# Nanobody design against 4-carboxymuconolactone decarboxylase

Target, 4-carboxymuconolactone decarboxylase from Actinomycetes: MNSDEQYERGLEALRQAAGGAGQRLLDTLADVSPELSYRSVAWSYGDLYVRPQLARRDRELLTLGILTGLGGADAQLEVHVNGALNAGLTPGEIVEALLQSVVYCGVPRAVNATLVAKKVFAERNMLPVPTTAAG

Starting nanobody, numbered sequentially along the chain: QVKLQESGGGLVQPGGSLRLSCASSVPVKRIIQMGWYRQAPGKQRELVAGIYQFGGTNYADSVKGRFTISRDDAKNTVFLQMNSLTTEDTAVYYCNAYGFRSGELQEYWGQGTQVTVSS

Folding the sequences together gives this model.
């Protein structure tokens, strides 16, 4: 596959996975680093995210964990919370994944990521997130 | 070879309207940014309006509310609707685009179209 075909595959994969949130983020790079916008599409969406070895929803869960632990990645967290929802993950499943991250990257990073997820859920009218009051 | 072809320039009276078109020989979906610049005699070339790959737009302060940039992906064409024109809008208008081909950033310019606003 030549680089133009990989890029075009990436554009379609971006549209399906990250949707408008991802597209808007990449538009913000156009006048400062079109090279970063291109590579974000071509390498992530056009190469890695389309590989069949993991389903899209599993890739989004992994990505959320990594971004939470990294910190300072709120714009990417927003894109990938949207991506997780688009991949069929429920708000409850997303919140559970972020909760799990506490034991590996600490409460402050998990809280910050959860607040980003809350923002996305609010925009989509998905609050409150259902809870189970079981023992 | 990628080419940008402007059309729609001409002579118009103050308060009038014009619509510029810029046809691209390559699918606009591969274009990161397209836009319109203008250059009046003795002035620096300035950005008028831009449209990004996924639909974000920006405008020079001097044209906000009067000009609208839009895109038709099926026609590979970008449009600039110019309303409420004044003599200050007289310039050569250039279409510009940035896109990737074979992994390399490319910049393209049209030859320009004259817009003259005069009584």
């Amino acid at each position: 596959m030549n680089s133009d075909e990989q890029y075009e595959r990436g554009l379609e994969a971006l549209r399906q996975a990250a949707g408008g949130a991802g597209q808007r983020l990449l538009d913000t790079l156009a006048d400062v680093s079109p090279e970063l916008s291109y590579r974000s599409v071509a390498w992530s969406y056009g190469d890695l995210y389309v590989r069949p070895q993991l389903a899209r929803r599993d890739r989004e869960l992994l990505t959320l964990g990594i971004l939470t632990g990294l910190g300072g990645a709120d714009a990417q967290l927003e894109v990938h919370v949207n991506g997780a929802l688009n991949a069929g993950l429920t708000p409850g499943e997303i919140v559970e994944a972020l909760l799990q991250s506490v034991v590996y990257c600490g409460v402050p990073r998990a809280v910050n990521a959860t607040l980003v997820a809350k923002k996305v859920f609010a925009e989509r009218n998905m609050l409150p997130v259902p809870t189970t009051a079981a023992g | 070879q990628v080419k940008l072809q402007e059309s729609g320039g001409g002579l118009v009276q103050p308060g009038g309207s014009l619509r510029l078109s810029c046809a691209s020989s390559v699918p606009v979906k591969r274009i990161i940014q397209m836009g319109w610049y203008r250059q009046a005699p003795g002035k620096q070339r300035e950005l008028v309006a831009g449209i990004y790959q996924f639909g974000g737009t920006n405008y020079a302060d001097s044209v906000k509310g009067r000009f609208t940039i839009s895109r038709d992906d099926a026609k590979n064409t970008v449009f600039l609707q110019m309303n409420s024109l004044t003599t200050e809008d007289t310039a050569v208008y250039y279409c510009n685009a940035y896109g990737f081909r074979s992994g390399e950033l490319q910049e393209y310019w049209g030859q320009g179209t004259q817009v003259t606003v005069s009584s």

All structures and changes in binding described here are computed predictions, unconfirmed by measurement.

## Round 1

With the starting nanobody as template, what follows from Arg30 to Tyr, Phe54 to Tyr and Ser102 to Asn?

Result: The variant is a poorer predicted binder, so the template stays. In CDR1, Tyr30 hydrogen-bonds to target Glu8 but gives up arginine's salt bridges to Asp4 and Glu8. In CDR2, Tyr54 loses target Leu11 and Leu14, perhaps because its hydroxyl suits that greasy patch badly. In CDR3, Asn102 keeps the backbone hydrogen bond to target Asp4.

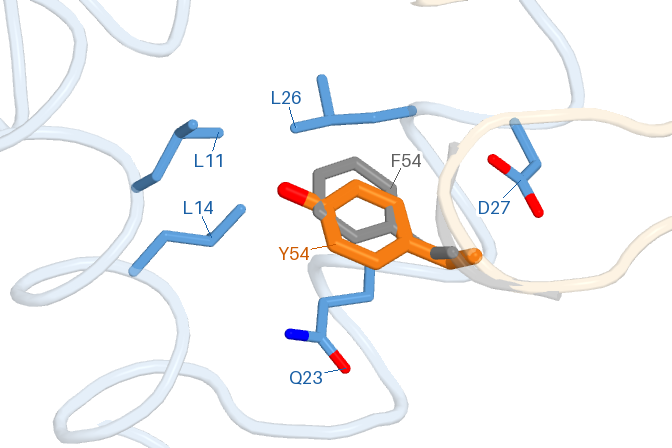
Phe54 to Tyr near target Leu11, Leu14 and Asp27, with the old side chain gray, the new one orange and target residues blue. In every panel, a dashed line is a polar contact in that particular model; the text counts only contacts that most of the models share.

## Round 2

What does Phe54 to Ile do alone?

Result: It is predicted to weaken binding greatly and is dropped. Phe54 lies against target Leu11, Leu14, Gln23, Leu26 and Asp27, whereas the variant cannot be placed reliably. Isoleucine is also hydrophobic, so the ring's size and flat shape probably matter.

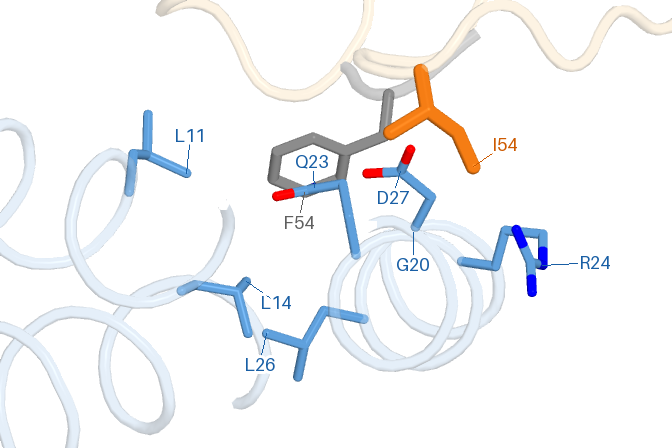
Phe54 to Ile near target Leu11, Leu14 and Leu26.

## Round 3

How does the nanobody fare with Arg30 to Tyr, Tyr52 to His and Phe54 to Lys?

Result: It is a far poorer predicted binder and is set aside. No dependable binding arrangement emerges. A charged lysine among the target's leucines is a likely cause, though the other mutations may contribute.

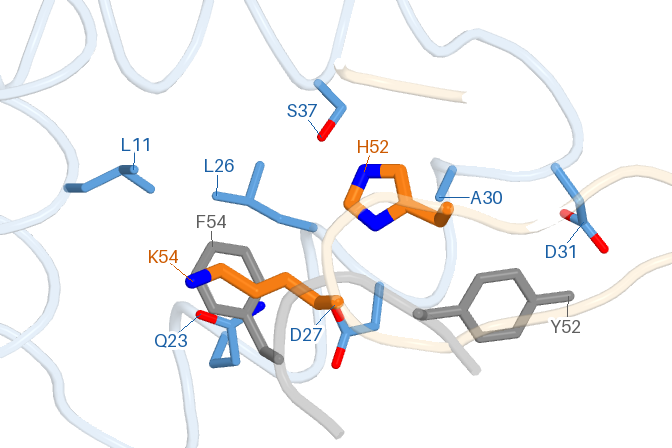
Phe54 to Lys and Tyr52 to His near target Leu26, Asp27 and Ala30.

## Round 4

What comes of Gln33 to Arg, Tyr52 to Met and Gly56 to Met?

Result: This better predicted binder becomes the template. Arg33 in CDR1 rests against target Ala30 and Asp31, which glutamine only grazed. In CDR2, Met52 adds target Asp31 to its contacts with Asp27 and Ala30, while Met56 keeps the backbone hydrogen bond to Asp27 and leans on Asp27 and Thr28. Flexible side chains may follow this helix surface well, but their contributions cannot be separated.

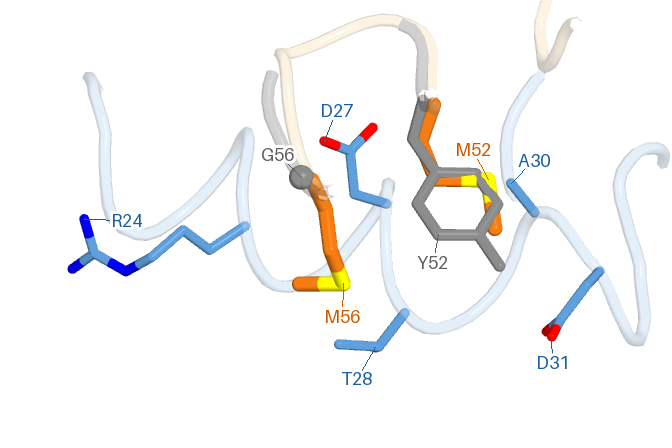
Tyr52 to Met and Gly56 to Met near target Asp27, Thr28 and Asp31.

## Round 5

What happens with Gly55 to Pro, Phe100 to Tyr and Leu105 to Ile?

Result: Together they are predicted to weaken binding sharply, and none is kept. The variant's placement is uncertain. Gly55 hydrogen-bonds through its backbone to target Asp27, and proline, rigid and lacking an amide hydrogen, could disrupt this. The CDR3 mutations beside target Pro34 may also matter.

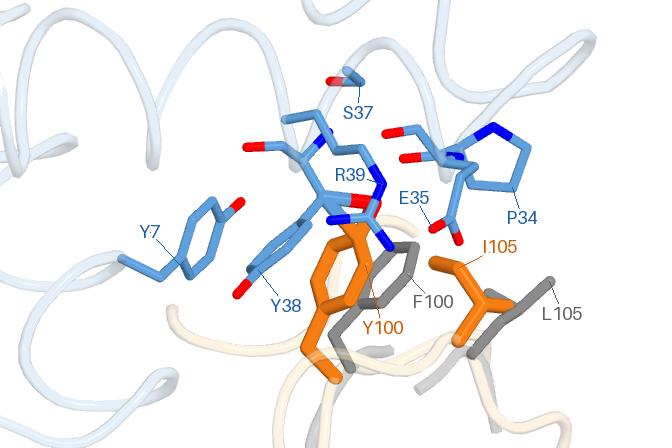
Phe100 to Tyr and Leu105 to Ile near target Pro34, Glu35 and Tyr38.

## Round 6

What is the effect of Ile32 to Gly, Phe54 to Glu and Phe100 to Tyr?

Result: A much poorer predicted binder results, leaving the template in place. No trustworthy complex is found. Glycine removes the side chain touching target Ala30 and Pro34, and glutamate would bring negative charge to the leucine patch beside Asp27. Either could be costly.

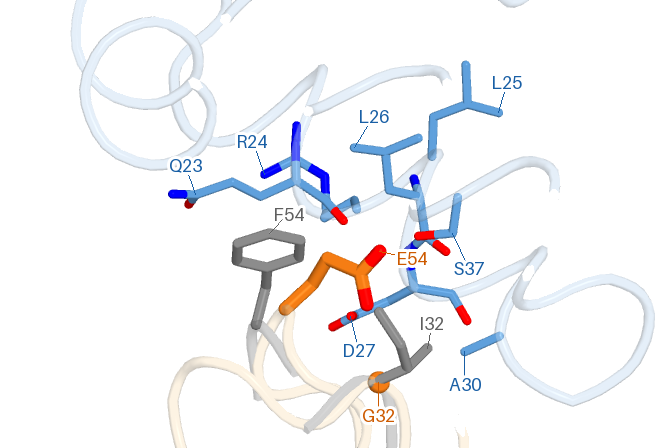
Phe54 to Glu and Ile32 to Gly, overlaid on the template's pose, near target Leu26, Asp27 and Ala30.

## Round 7

How do Arg30 to Thr, Arg33 to Lys, Met52 to Tyr and Asn58 to Lys combine?

Result: The set is predicted to weaken binding greatly and is discarded. Thr30 forfeits the salt bridges to target Asp4 and Glu8, Lys33 makes no lasting contact, and binder Ile32 leaves target Ala30. Tyr52 touches the same residues as methionine. The losses apparently outweigh Lys58's new salt bridge to target Asp31.

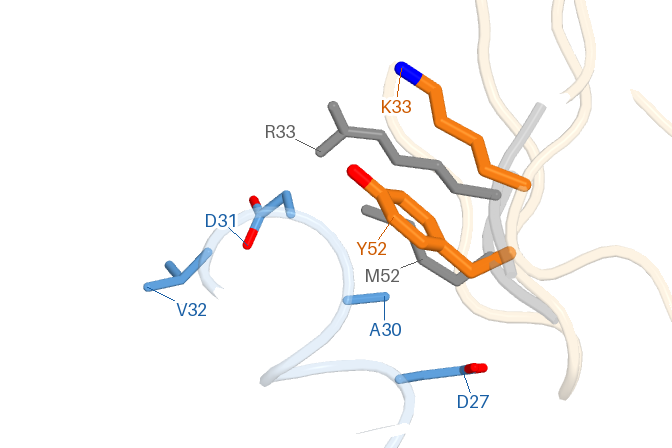
Met52 to Tyr and Arg33 to Lys near target Asp27, Ala30 and Asp31.

## Round 8

What about Lys29 to Arg, Ile32 to Trp and Met56 to Arg?

Result: The variant is a far poorer predicted binder, and the template stands. Arg29 leaves target Glu8 and only brushes Leu11, while Arg56 hydrogen-bonds to Thr28. Trp32 still meets target Ala30 and Pro34, but its bulk may displace neighbors: binder Arg33 loses target Asp31, and binder Leu105 loses target Pro34.

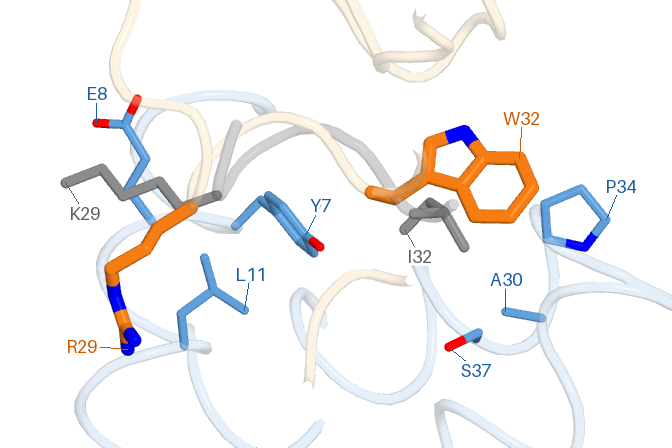
Ile32 to Trp and Lys29 to Arg near target Glu8, Ala30 and Pro34.

## Round 9

Where do Arg30 to Ile, Met52 to Tyr and Met56 to Ile lead?

Result: They are predicted to weaken binding and are not retained. Ile30 trades salt bridges for contact with target Leu11, the shorter Ile56 misses target Thr28, and Tyr52 keeps methionine's partners. Binder Ile32 also slips off target Ala30 and Pro34, suggesting a looser fit.

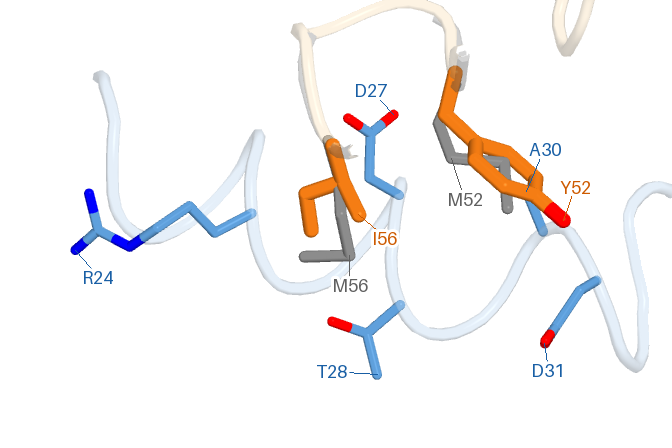
Met52 to Tyr and Met56 to Ile near target Asp27, Thr28 and Asp31.

## Round 10

What follows from Gln53 to Ile, Phe54 to His, Gly55 to Tyr and Phe100 to Tyr?

Result: This much poorer predicted binder is dropped. Its position on the target is unresolved. Isoleucine cannot reproduce Gln53's side-chain hydrogen bond to target Tyr7, histidine is more polar than Phe54, and Tyr55 may crowd the loop holding target Asp27.

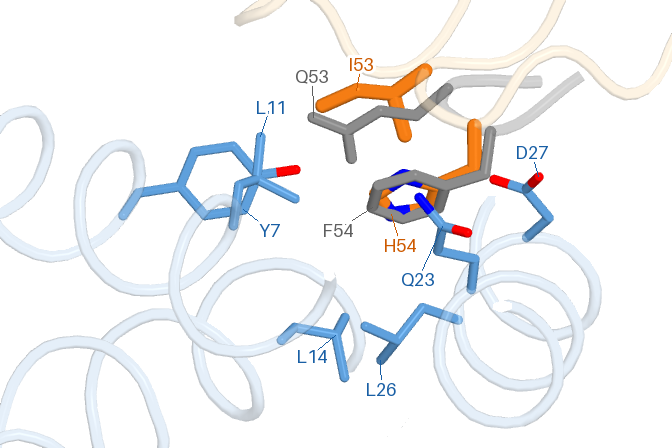
Phe54 to His and Gln53 to Ile near target Tyr7, Leu11 and Asp27.

## Round 11

How does the template respond to Ile32 to Leu, Phe100 to Arg and Leu105 to Phe?

Result: The mutations are predicted to weaken binding, so it stays as it is. Arg100 forms a salt bridge with target Glu35 but leaves Pro34 and approaches Arg39, which may repel it. Leu32 loses target Ala30. Phe105 spreads over target Pro34, Glu35 and Tyr38, apparently without compensating.

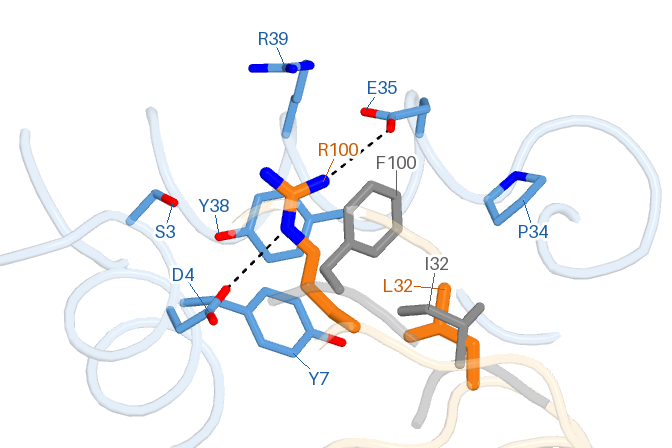
Phe100 to Arg and Ile32 to Leu near target Pro34, Glu35 and Arg39.

## Round 12

What does Arg33 to Gly do alone?

Result: Predicted binding is essentially unchanged, and the template keeps Arg33. Glycine gives up target Ala30 and Asp31, but binder Tyr98 now touches target Ala30 and Pro34 and hydrogen-bonds to the Ala30 backbone. That may offset the loss.

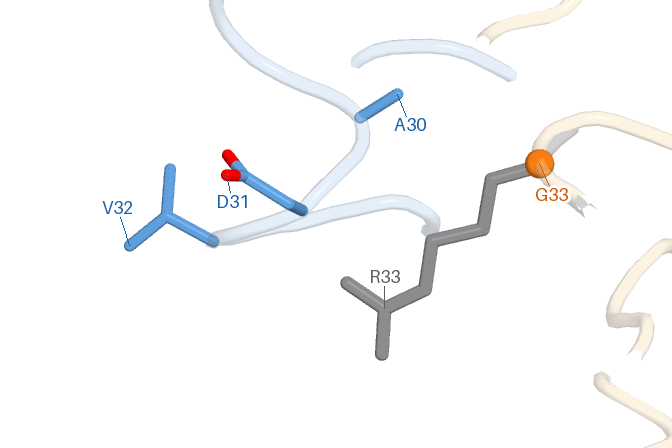
Arg33 to Gly near target Ala30 and Asp31.

## Round 13

What comes of Arg30 to Ile, Ile32 to Val and Phe100 to Ala?

Result: The variant is a poorer predicted binder and goes no further. Ala100 retains target Tyr38 but loses Pro34 and Glu35, probably being too small. Val32 shifts from target Ala30 toward Tyr7 and Tyr38. Ile30 touches target Glu8 and Leu11 without salt bridges, and binder Ser102 loses its backbone hydrogen bond to target Asp4.

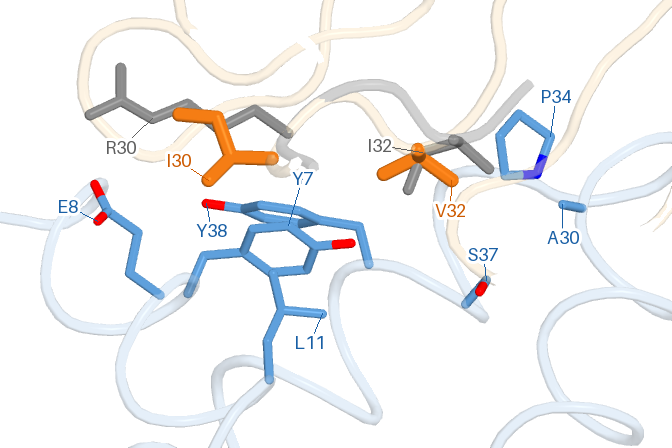
Ile32 to Val and Arg30 to Ile near target Tyr7, Glu8 and Leu11.

## Round 14

What happens with Lys29 to Arg, Arg30 to Ile, Asn58 to Lys and Arg101 to Lys?

Result: The combination is predicted to strengthen binding and becomes the template. Ile30 lies against target Glu8 and Leu11, while Arg29 and Lys101 take over the salt bridges to Glu8 and Asp4, respectively. Lys58 adds one to target Asp31. Arg29, Ile30 and Lys58 each appeared in poorer predicted binders, so context seems important: replacing Arg30 may pay when other residues assume its pairings.

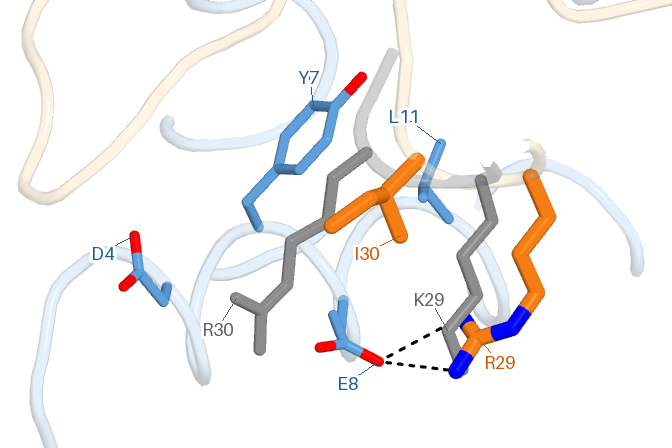
Arg30 to Ile and Lys29 to Arg near target Asp4, Glu8 and Leu11.

## Round 15

How do Ile30 to Thr, Met52 to Tyr and Phe54 to Leu fare?

Result: They give a far poorer predicted binder and are discarded. The complex cannot be modelled with confidence. Leucine, like isoleucine, may fail to replace the Phe54 ring against the target's leucines, although it is not tested alone.

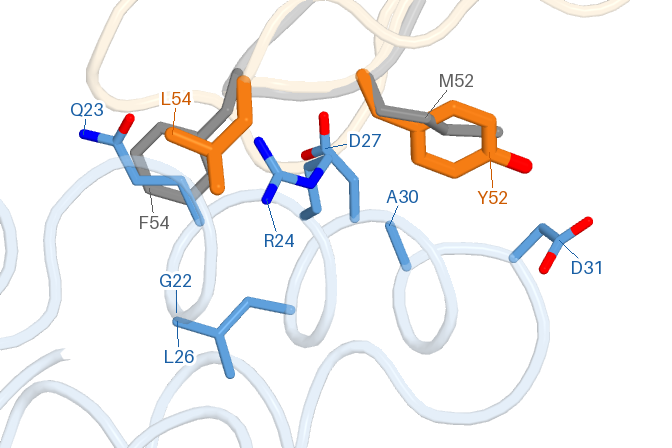
Phe54 to Leu and Met52 to Tyr, overlaid on the template's pose, near target Leu26, Asp27 and Ala30.

## Round 16

What is the effect of Leu105 to Pro?

Result: The variant is a better predicted binder and takes over as template. Pro105 leaves target Pro34 and only skims Glu35. Binder Tyr98 gains target Pro34, while binder Arg33 loses target Asp31. These contacts do not clearly explain the gain; proline may stiffen CDR3 in a useful shape.

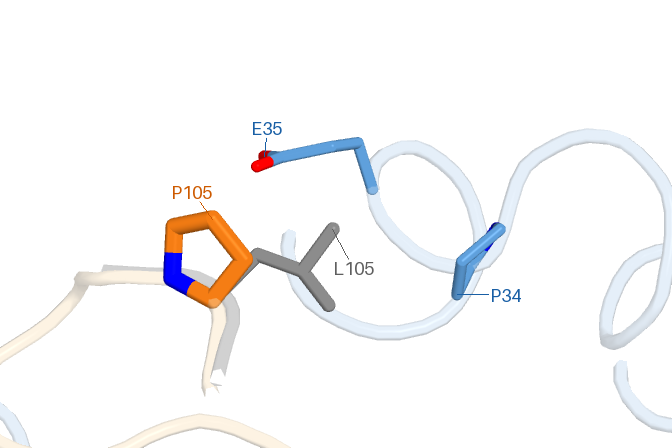
Leu105 to Pro near target Pro34 and Glu35.

## Round 17

What does Met52 to His do?

Result: Predicted binding holds about level, and Met52 stays. Histidine keeps contact with target Asp27, Ala30 and Asp31 and hydrogen-bonds to the Asp27 backbone. Binder Phe54 meanwhile loses target Leu26, possibly cancelling any benefit.

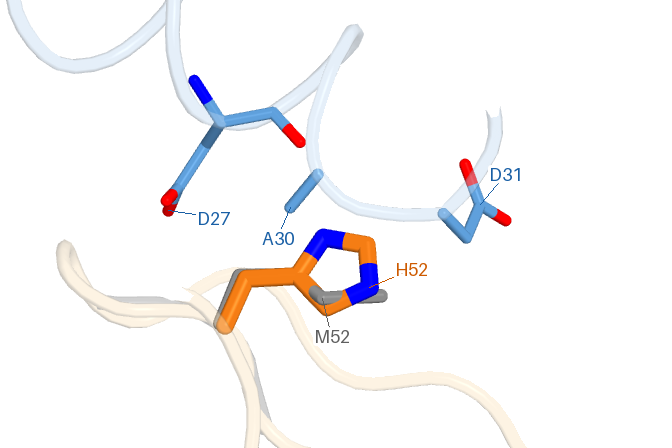
Met52 to His near target Asp27, Ala30 and Asp31.

## Round 18

What follows from Gly103 to Lys?

Result: The variant is a comparable predicted binder, so the template keeps Gly103. Lysine rests against target Ser3 in place of glycine's backbone hydrogen bond and finds no acidic partner, apparently an even exchange.

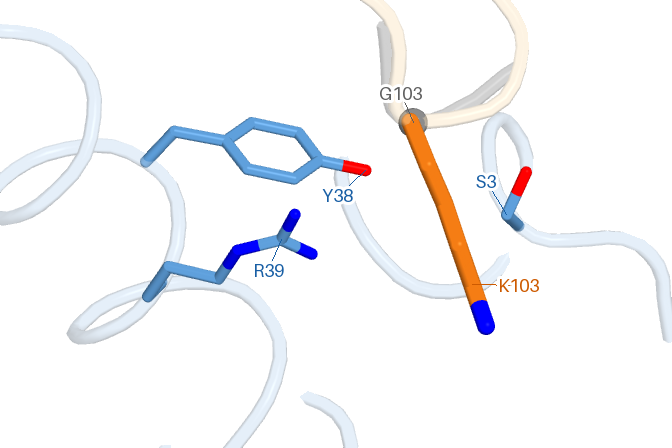
Gly103 to Lys near target Ser3, Tyr38 and Arg39.

## What the target wants

The best design carries the mutations from rounds 4, 14 and 16. It is a far better predicted binder than the starting nanobody, with a confidently modelled interface.

Final nanobody: QVKLQESGGGLVQPGGSLRLSCASSVPVRIIIRMGWYRQAPGKQRELVAGIMQFGMTKYADSVKGRFTISRDDAKNTVFLQMNSLTTEDTAVYYCNAYGFKSGEPQEYWGQGTQVTVSS

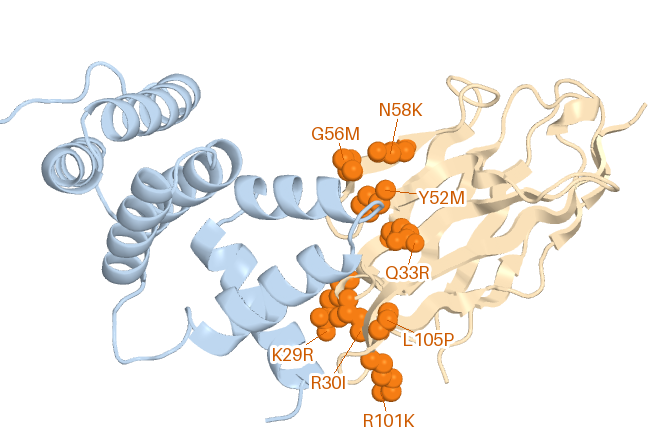
The final complex, with the target pale blue, the binder pale orange and side chains differing from the start as orange spheres.

The predictions favor a CDR2 anchor with Phe54 against target Leu11, Leu14 and Leu26, Gln53 hydrogen-bonded to target Tyr7, and the backbone of binder residues 53 to 56 holding target Asp27. Methionines at binder positions 52 and 56 suit the adjoining helix, with histidine tolerated at 52. Binder Ile32 and Phe100 supply hydrophobic cover for target Pro34 and Tyr38, and proline is preferred to leucine at binder position 105.

Around this core, the predictions favor positive charges facing the target's acids: Arg29 to Glu8, Lys58 to Asp31 and Lys101 to Asp4, in combination with Ile30. Binder positions 33 and 103 appear more forgiving.

Above all, the predictions argue against replacing Phe54. On the weaker evidence of combined mutations, they also disfavor substituting Gly55, Ile32 or Phe100, placing a positive charge near target Arg39, and removing Arg30's salt bridges without replacing them.